A binding site made largely of loops poses an awkward chemical problem. On the hydrogenase maturation factor HypA from Bacillota, aromatic and aliphatic side chains lie among charged groups and exposed backbone, and a binder must fit this mixed surface while competing with water for its polar atoms.

The target sequence is: MHEYPITEQIIKIAGDHCRKAHGSKVTKVSLVIGDYSGYVGESVQMYFDIISQDTICEGALVDITHVKPKLRCAKCGELFEKKPMTFDCPKCDGQGEPTEIGKEFYIESIEIE

The starting design, a minibinder of 87 residues with three helices, is: NNSREAQMIKDLELADIADELAFQVMRKYPKGPEIEDEKEREAVVEEMAEIFIELFDKAYREKYGTDEDLEDWREAMLILFLFVVLN

The two are predicted to dock like this:
């Protein structure tokens, strides 16, 4: 599963941060994951719980904030949330194109003890 | 590790392809949003998924020149495709 490598990297980054801050354990990792990022938050959580065993991140809470995507109308520039099965602009007869909103994947914060 | 970085880049590239294909396939079904019956809607979504799989496999082969890992990536990107279509 493609969530495994990214989760490994999250654990490495959080652990490195903890060690540099002279902490003994990572207690929480807060992530921001866009719905269009290609990563499923539930899968990231599942792999985190498995991969973090025997690491400085073992037992840490994973808190995921999801970001709903927004499209931008190619005709009028309206920024909007997509409706199911369509990308029609709600304001004109144009159609939406993807934006970077909803493609997020980053660590927001790391809590340590 | 260069192997992990290469896979992460591939993840991003394929997610962009899957997003683009979702919009391409939705354009083939302009009356999709008007379908009120759930069973009919599910059947249309299944047709869209079949079209996605064919287009994804072609794009994958064109971009990477191989079938290596294709089935695993198809499965992952189909999930993204369905999420884009349905949400």
């Amino acid at each position: 599963m493609h969530e495994y490598p990214i989760t490994e990297q999250i654990i490495k980054i959080a652990g490195d941060h903890c060690r540099k801050a002279h902490g003994s354990k990572v207690t929480k990792v807060s992530l921001v994951i866009g719905d269009y990022s290609g990563y499923v938050g539930e899968s990231v959580q599942m792999y985190f719980d498995i991969i973090s065993q025997d690491t400085i991140c073992e037992g840490a809470l994973v808190d995921i904030t999801h970001v709903k995507p927004k499209l931008r109308c190619a005709k009028c520039g309206e920024l909007f949330e997509k409706k199911p099965m369509t990308f029609d602009c709600p304001k004109c007869d144009g159609q939406g194109e993807p934006t970077e909103i909803g493609k997020e994947f980053y660590i927001e914060s790391i809590e340590i003890e | 590790n260069n192997s992990r970085e290469a896979q992460m880049i591939k993840d991003l590239e394929l997610a962009d392809i899957a997003d683009e294909l979702a919009f391409q396939v939705m354009r083939k079904y302009p009356k999709g949003p008007e379908i009120e019956d759930e069973k009919e809607r599910e059947a249309v979504v299944e047709e869209m998924a079949e079209i996605f799989i064919e287009l994804f496999d072609k794009a994958y082969r064109e971009k990477y020149g191989t079938d290596e890992d294709l089935e695993d990536w198809r499965e992952a990107m189909l999930i993204l495709f369905l999420f884009v279509v349905l949400n």

All structures and binding outcomes here come from computation, and none has been measured. Each mutant is built from the working design, the best so far, and compared with it. Mutations always refer to the binder.

## Mutant 1: p.Leu86Ile

Binder Leu86, at the end of helix 3, only grazes target Lys82 and Pro84. Its isomeric replacement, p.Leu86Ile, is inferior by the score, and the mutant cannot be placed reliably on the target. The contacts do not explain this, although branching next to the backbone may strain the helix end.

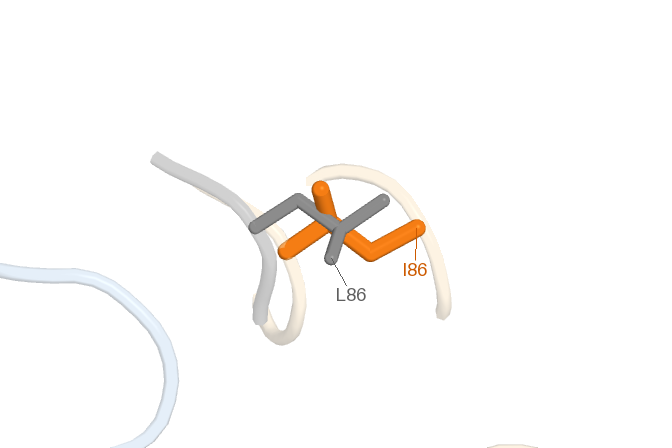
The site of p.Leu86Ile, with the old side chain gray and the new one orange; target residues, blue in other close-ups, are too distant to draw. Throughout, dashed lines are the polar contacts of just the one model drawn; a bond that most other predictions lack is treated as absent in the text.

## Mutant 2: p.Arg27Gly

The mutation p.Arg27Gly removes a helix 1 side chain that rests against target Phe87. The modelled interface holds level. Glycine makes no lasting contact, which suggests that the arginine's packing contributes little. The working design keeps Arg27.

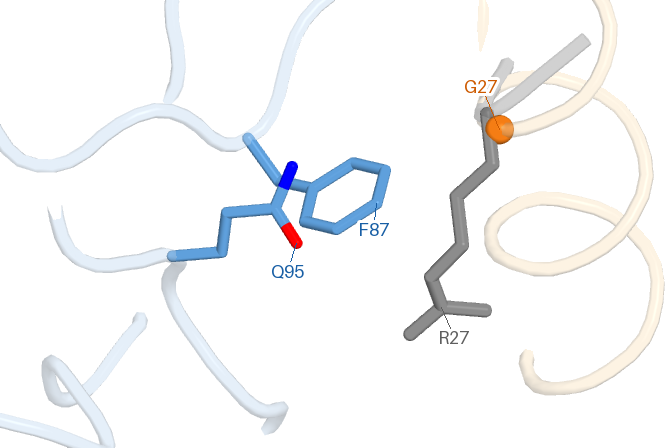
The site of p.Arg27Gly, with target Phe87 and Gln95.

## Mutant 3: p.Met48Gln

In helix 2, binder Met48 lies against target Met85, and p.Met48Gln substitutes a polar side chain of similar size. The modelled interface deteriorates, and no dependable binding geometry emerges. An amide is probably a poor neighbour for the target's methionine, which offers little in return for the water it displaces.

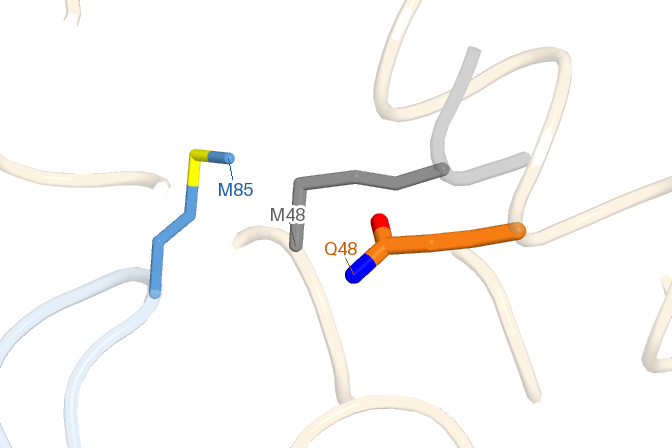
The mutation p.Met48Gln beside target Met85.

## Mutant 4: p.Arg4Pro

Binder Arg4, near the start of helix 1, forms a salt bridge with target Glu8. With p.Arg4Pro, the mutant is superior by the score and becomes the working design.

Proline packs against target Gln9, which gains a hydrogen bond from binder Glu5 and loses touch with binder Met8. Binder Asp11 also loses its hydrogen bond to target Tyr39, and binder Met26 leaves target Lys82. Proline is well tolerated in a helix's first turn, where its missing amide hydrogen is not needed, and its rigidity may help seat this end.

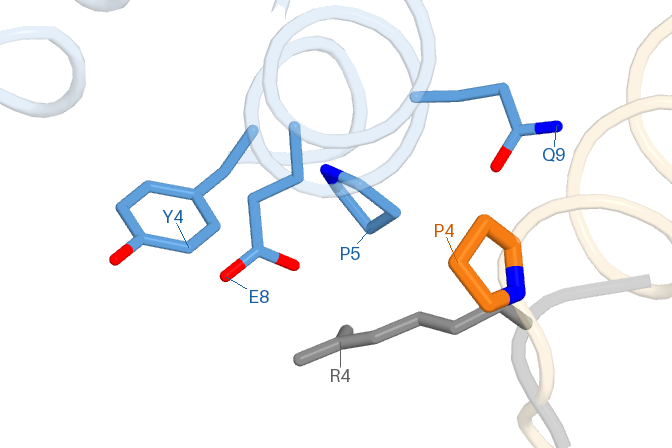
The site of p.Arg4Pro, with target Tyr4, Pro5, Glu8 and Gln9.

## Mutant 5: p.Ala15Ser

The mutation p.Ala15Ser adds a hydroxyl where helix 1 brushes target Ser37 and Gly38. By the score, the result is inferior. Serine touches these residues just as lightly, while binder Glu5 loses its bond to target Gln9 and binder Met26 trades target Thr86 for Lys82. The hydroxyl may be shielded from water without finding a partner.

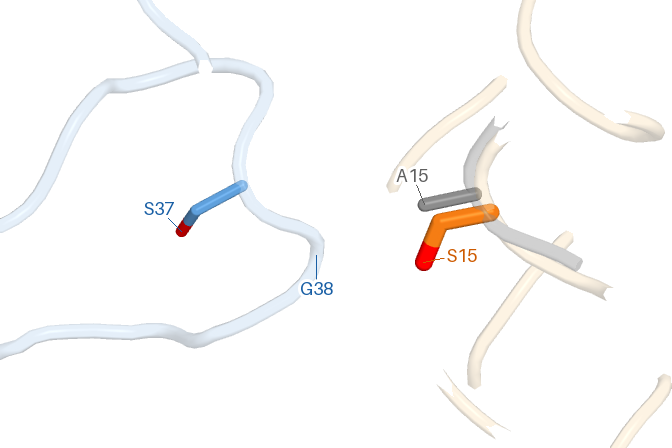
The mutation p.Ala15Ser opposite target Ser37 and Gly38.

## Mutant 6: p.Pro33Asp and p.Leu80Ile

Here p.Pro33Asp changes a loop residue lying on target Met85 and Thr86, and p.Leu80Ile changes a helix 3 residue lying on target Tyr36. The modelled interface deteriorates.

Aspartate keeps the proline's contacts but sits near the like charge of target Asp88, and isoleucine meets target Gly38 instead of Tyr36. Repulsion and lost aromatic packing are both plausible causes, and the pair does not separate them.

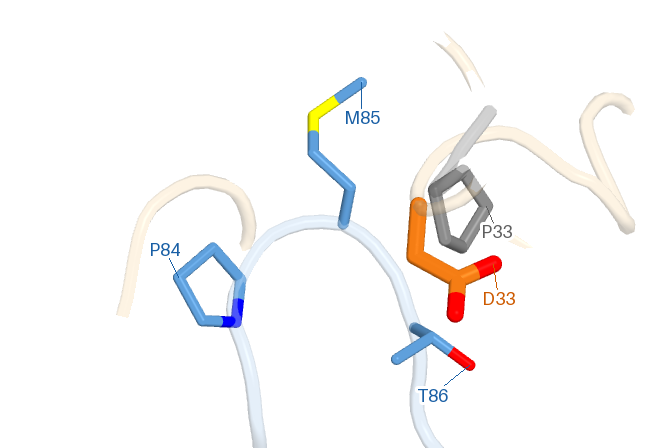
The site of p.Pro33Asp, with target Pro84, Met85 and Thr86.

## Mutant 7: p.Val85Met

Binder Val85, in helix 3, uses its backbone to hydrogen bond with target Lys82 and with the backbone of target Met85. After p.Val85Met, the design is far inferior by the score and has no reliable docked position. Backbone bonds demand close, well-aligned approach, which the longer side chain may obstruct.

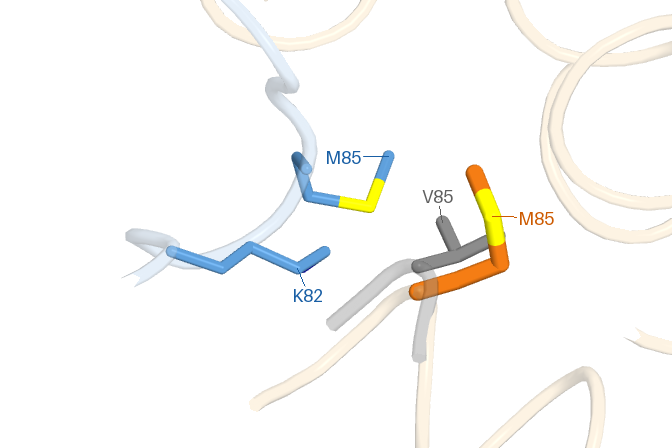
The binder mutation p.Val85Met, with target Lys82 and Met85.

## Mutant 8: p.Asp19Val

The mutation p.Asp19Val removes a helix 1 carboxylate that pairs with target Lys103. The modelled interface improves greatly, and Val19 joins Pro4 in the working design.

Valine packs against target Tyr36 and Pro98. Contacts also shift elsewhere: binder Gln7 and Asp11 reach target His2 and Met1 respectively, while binder Leu80 leaves target Tyr36. Covering nonpolar rings is probably worth more here than the salt bridge, especially as binder Asp16 still pairs with the lysine.

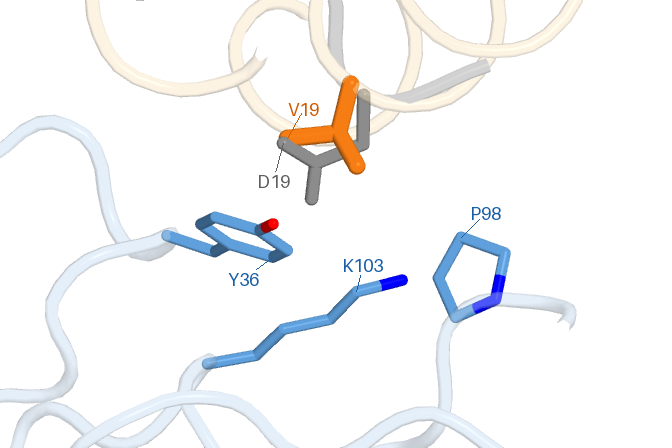
The site of p.Asp19Val, with target Tyr36, Pro98 and Lys103.

## Mutant 9: p.Phe83Arg

Binder Phe83, in helix 3, leans on target Asp35 and Tyr36. Introducing a charge through p.Phe83Arg leaves the score essentially unchanged. Arginine loses the tyrosine but packs against the aspartate and hydrogen bonds to its backbone, apparently an even exchange. Phe83 stays.

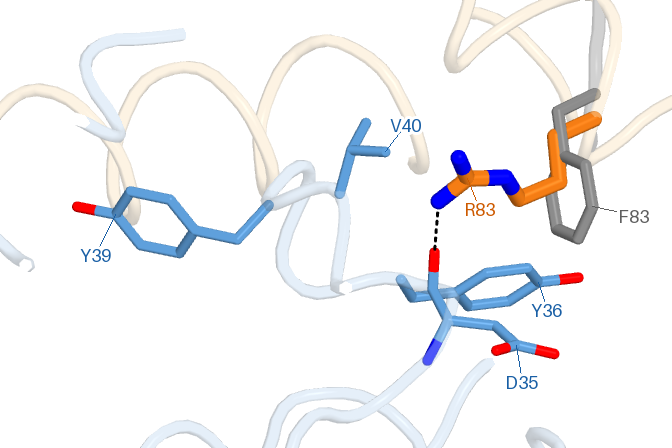
The mutation p.Phe83Arg near target Asp35, Tyr36, Tyr39 and Val40.

## Mutant 10: p.Asp11His and p.Trp73Phe

In helix 1, p.Asp11His replaces a residue that touches target Met1 and Tyr39 and hydrogen bonds to target His2 and Tyr39. In helix 3, p.Trp73Phe shrinks a ring resting on target Met1 and His2. The double mutant is superior by the score, and both mutations are carried forward.

Binder His11 hydrogen bonds to the backbone of target Ser37 and Gly38 and packs against Gly38 and Tyr39, while binder Phe73 retains target His2. Binder Leu12, Ala76 and Leu80 gain packing, though binder Gln7 lets go of target His2. An imidazole plausibly suits this loop by offering polar atoms on a flat ring, but neither mutation can be credited alone.

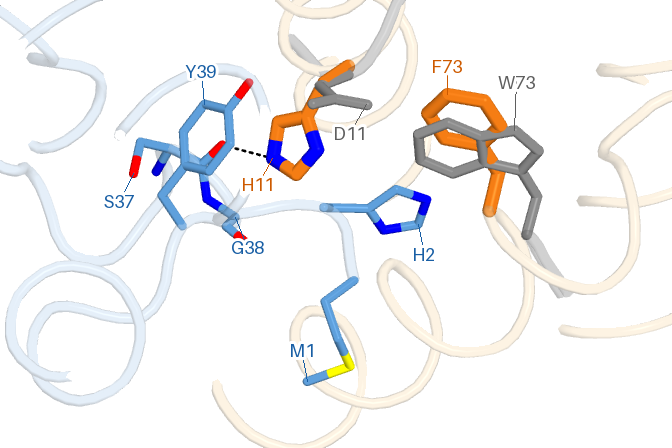
The sites of p.Asp11His and p.Trp73Phe, with target Met1, His2, Ser37, Gly38 and Tyr39.

## Mutant 11: p.Leu12Phe and p.Asp72Glu

The mutation p.Leu12Phe enlarges a helix 1 residue contacting target Ser37 and Tyr39, and p.Asp72Glu lengthens a helix 3 residue that skims target His2. The mutant is comparable by the score and is not kept.

Phenylalanine reaches target Ile6, Tyr39 and Phe105, and glutamate bonds to the backbone of target His2. Losses may offset these gains: among them, binder Met8 leaves target Tyr39 and binder His11 loses its bond to target Gly38.

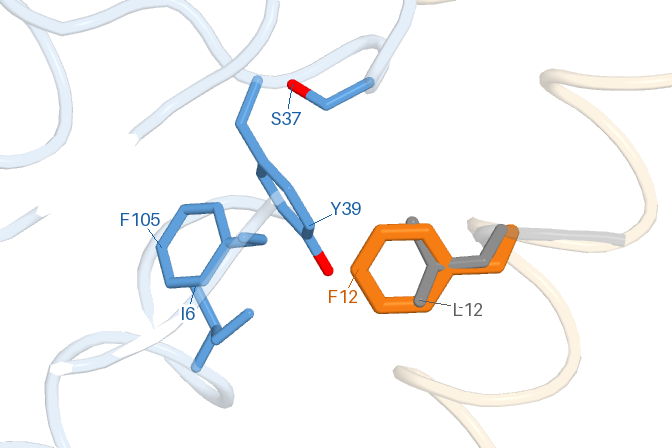
The site of p.Leu12Phe, with target Ile6, Ser37, Tyr39 and Phe105.

## Mutant 12: p.Met8Ile

Binder Met8 extends from helix 1 to target Ile6, Tyr39 and Phe105. With p.Met8Ile, the modelled interface neither improves nor deteriorates appreciably. Isoleucine settles on Pro5, Ile6 and Gln9 of the target's helix, so one patch of packing seems to substitute for another. Met8 is retained.

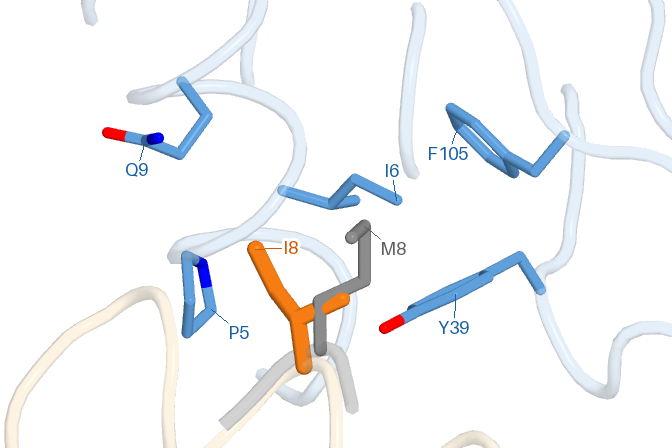
The mutation p.Met8Ile among target Pro5, Ile6, Gln9, Tyr39 and Phe105.

## Mutant 13: p.Pro33Ala

The mutation p.Pro33Ala revisits the binder loop over target Met85 and Thr86. The score hardly moves, and proline stays. Alanine keeps both contacts, although binder Met26 and Arg41 slip off target Met85. The ring thus appears dispensable, so its loss alone is unlikely to explain mutant 6.

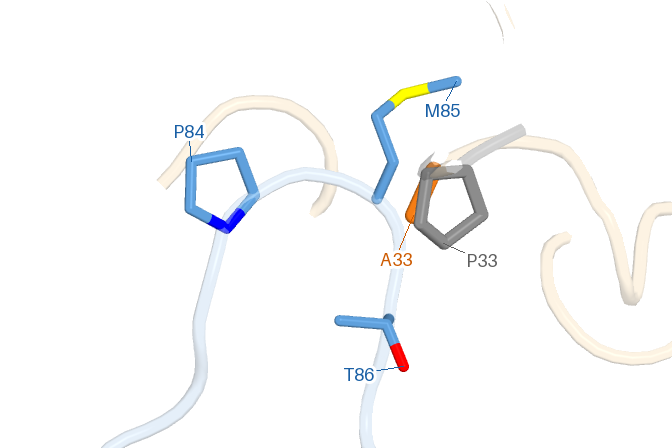
The site of p.Pro33Ala, with target Pro84, Met85 and Thr86.

## Mutant 14: p.Phe73Ser

Binder Phe73 rests on target His2, and p.Phe73Ser swaps its ring for a small polar group. The two designs are about equal by the score, so Phe73 remains. Serine has no persistent target contact, and binder Ala76 also parts from the histidine, implying that this packing matters little.

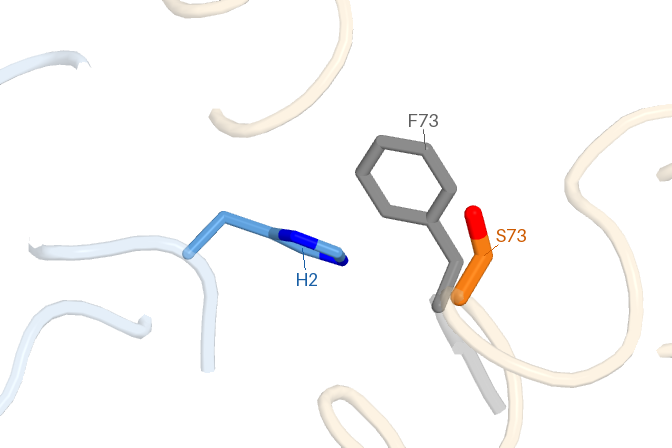
The mutation p.Phe73Ser beside target His2.

## Mutant 15: p.Met26Asp

From helix 1, binder Met26 nestles among target Lys82, Met85 and Phe87. With p.Met26Asp, the modelled interface deteriorates sharply. Of these partners aspartate keeps only Phe87, and neighbouring contacts rearrange, with binder Phe23 reaching target Gly96 and Glu97. A short carboxylate probably underfills this largely nonpolar patch and is costly to strip of water.

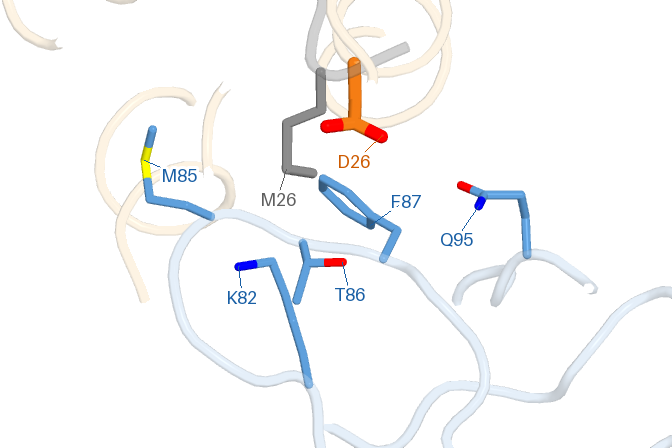
The site of p.Met26Asp, with target Lys82, Met85, Thr86, Phe87 and Gln95.

## Mutant 16: p.Phe73Tyr and p.Phe83Arg

Here p.Phe73Tyr adds a hydroxyl to the ring on target His2, while p.Phe83Arg again replaces the ring on target Asp35 and Tyr36. The modelled interface is about as good as before, and neither mutation is adopted. Tyrosine keeps the histidine contact, and arginine repeats its bond to the aspartate's backbone, consistent with tolerance at both positions.

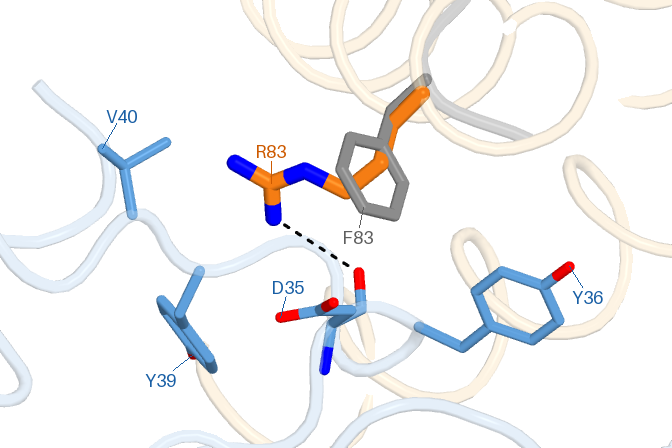
The site of p.Phe83Arg, with target Asp35, Tyr36, Tyr39 and Val40.

## Mutant 17: p.Phe83Tyr

The mutation p.Phe83Tyr puts a hydroxyl on the ring lying against target Asp35 and Tyr36. By the score, the mutant is level with the working design, which stands. Tyrosine preserves both contacts and adds a hydrogen bond to the aspartate, perhaps merely replacing bonds to water.

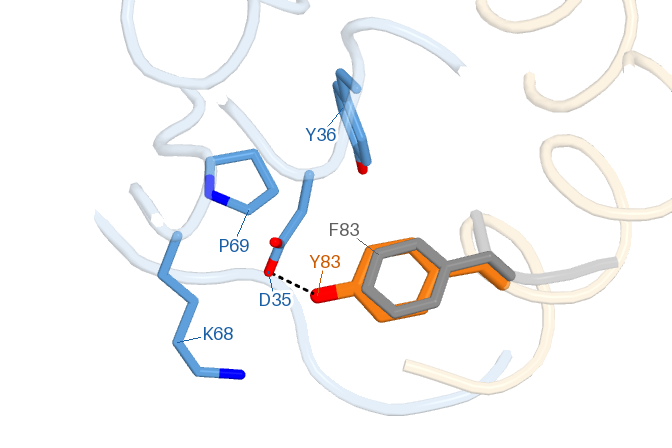
The mutation p.Phe83Tyr near target Asp35, Tyr36, Lys68 and Pro69.

## Mutant 18: p.Phe73Arg

With p.Phe73Arg, a long cationic side chain replaces the ring touching target His2. The score shows no real change, and Phe73 is kept. Arginine, like serine, finds no stable partner on the target, again suggesting a peripheral position.

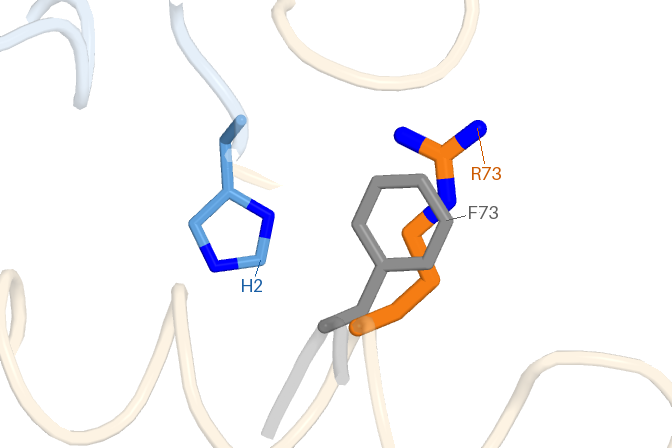
The site of p.Phe73Arg, with target His2.

## What the predictions favor

The best design carries p.Arg4Pro, p.Asp11His, p.Asp19Val and p.Trp73Phe. It is far superior to the start by the score, and its interface is predicted with confidence.

Its sequence is: NNSPEAQMIKHLELADIAVELAFQVMRKYPKGPEIEDEKEREAVVEEMAEIFIELFDKAYREKYGTDEDLEDFREAMLILFLFVVLN

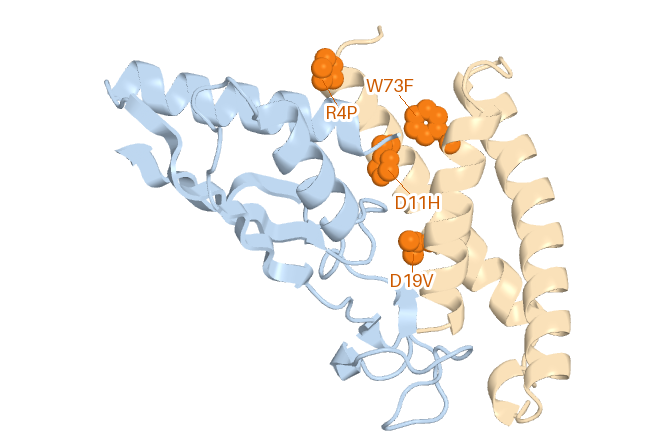
The whole final complex, with the target pale blue, the binder pale orange and the side chains that differ from the start as orange spheres.

The predictions favor a largely nonpolar face on binder helix 1. Val19 covers target Tyr36 and Pro98, and Met26 fits among target Lys82, Met85 and Phe87. Between them, binder Phe23 meets target Leu71, Phe87 and Pro98, although it is untested, as is the salt bridge from binder Asp16 to target Lys103. Earlier in the helix, the preferred residues are proline at 4, alanine over serine at 15, and a backbone-bonding histidine at 11, the last supported only together with Phe73.

Elsewhere on the binder, the models favor methionine over glutamine at 48, and Val85 and Leu86 at the end of helix 3, where the backbone bonds to a target loop. Binder positions 8, 27, 73 and 83 are more forgiving, and an added hydrogen bond at 83 brings no predicted gain.

The changes to avoid most, by these predictions, are a carboxylate at binder position 19 or 26 and methionine at 85. Aspartate at 33 combined with isoleucine at 80 is also disfavored. Overall, the modelled site prefers fitted hydrophobic side chains over its rings and methionine, with polar groups placed where they have a partner.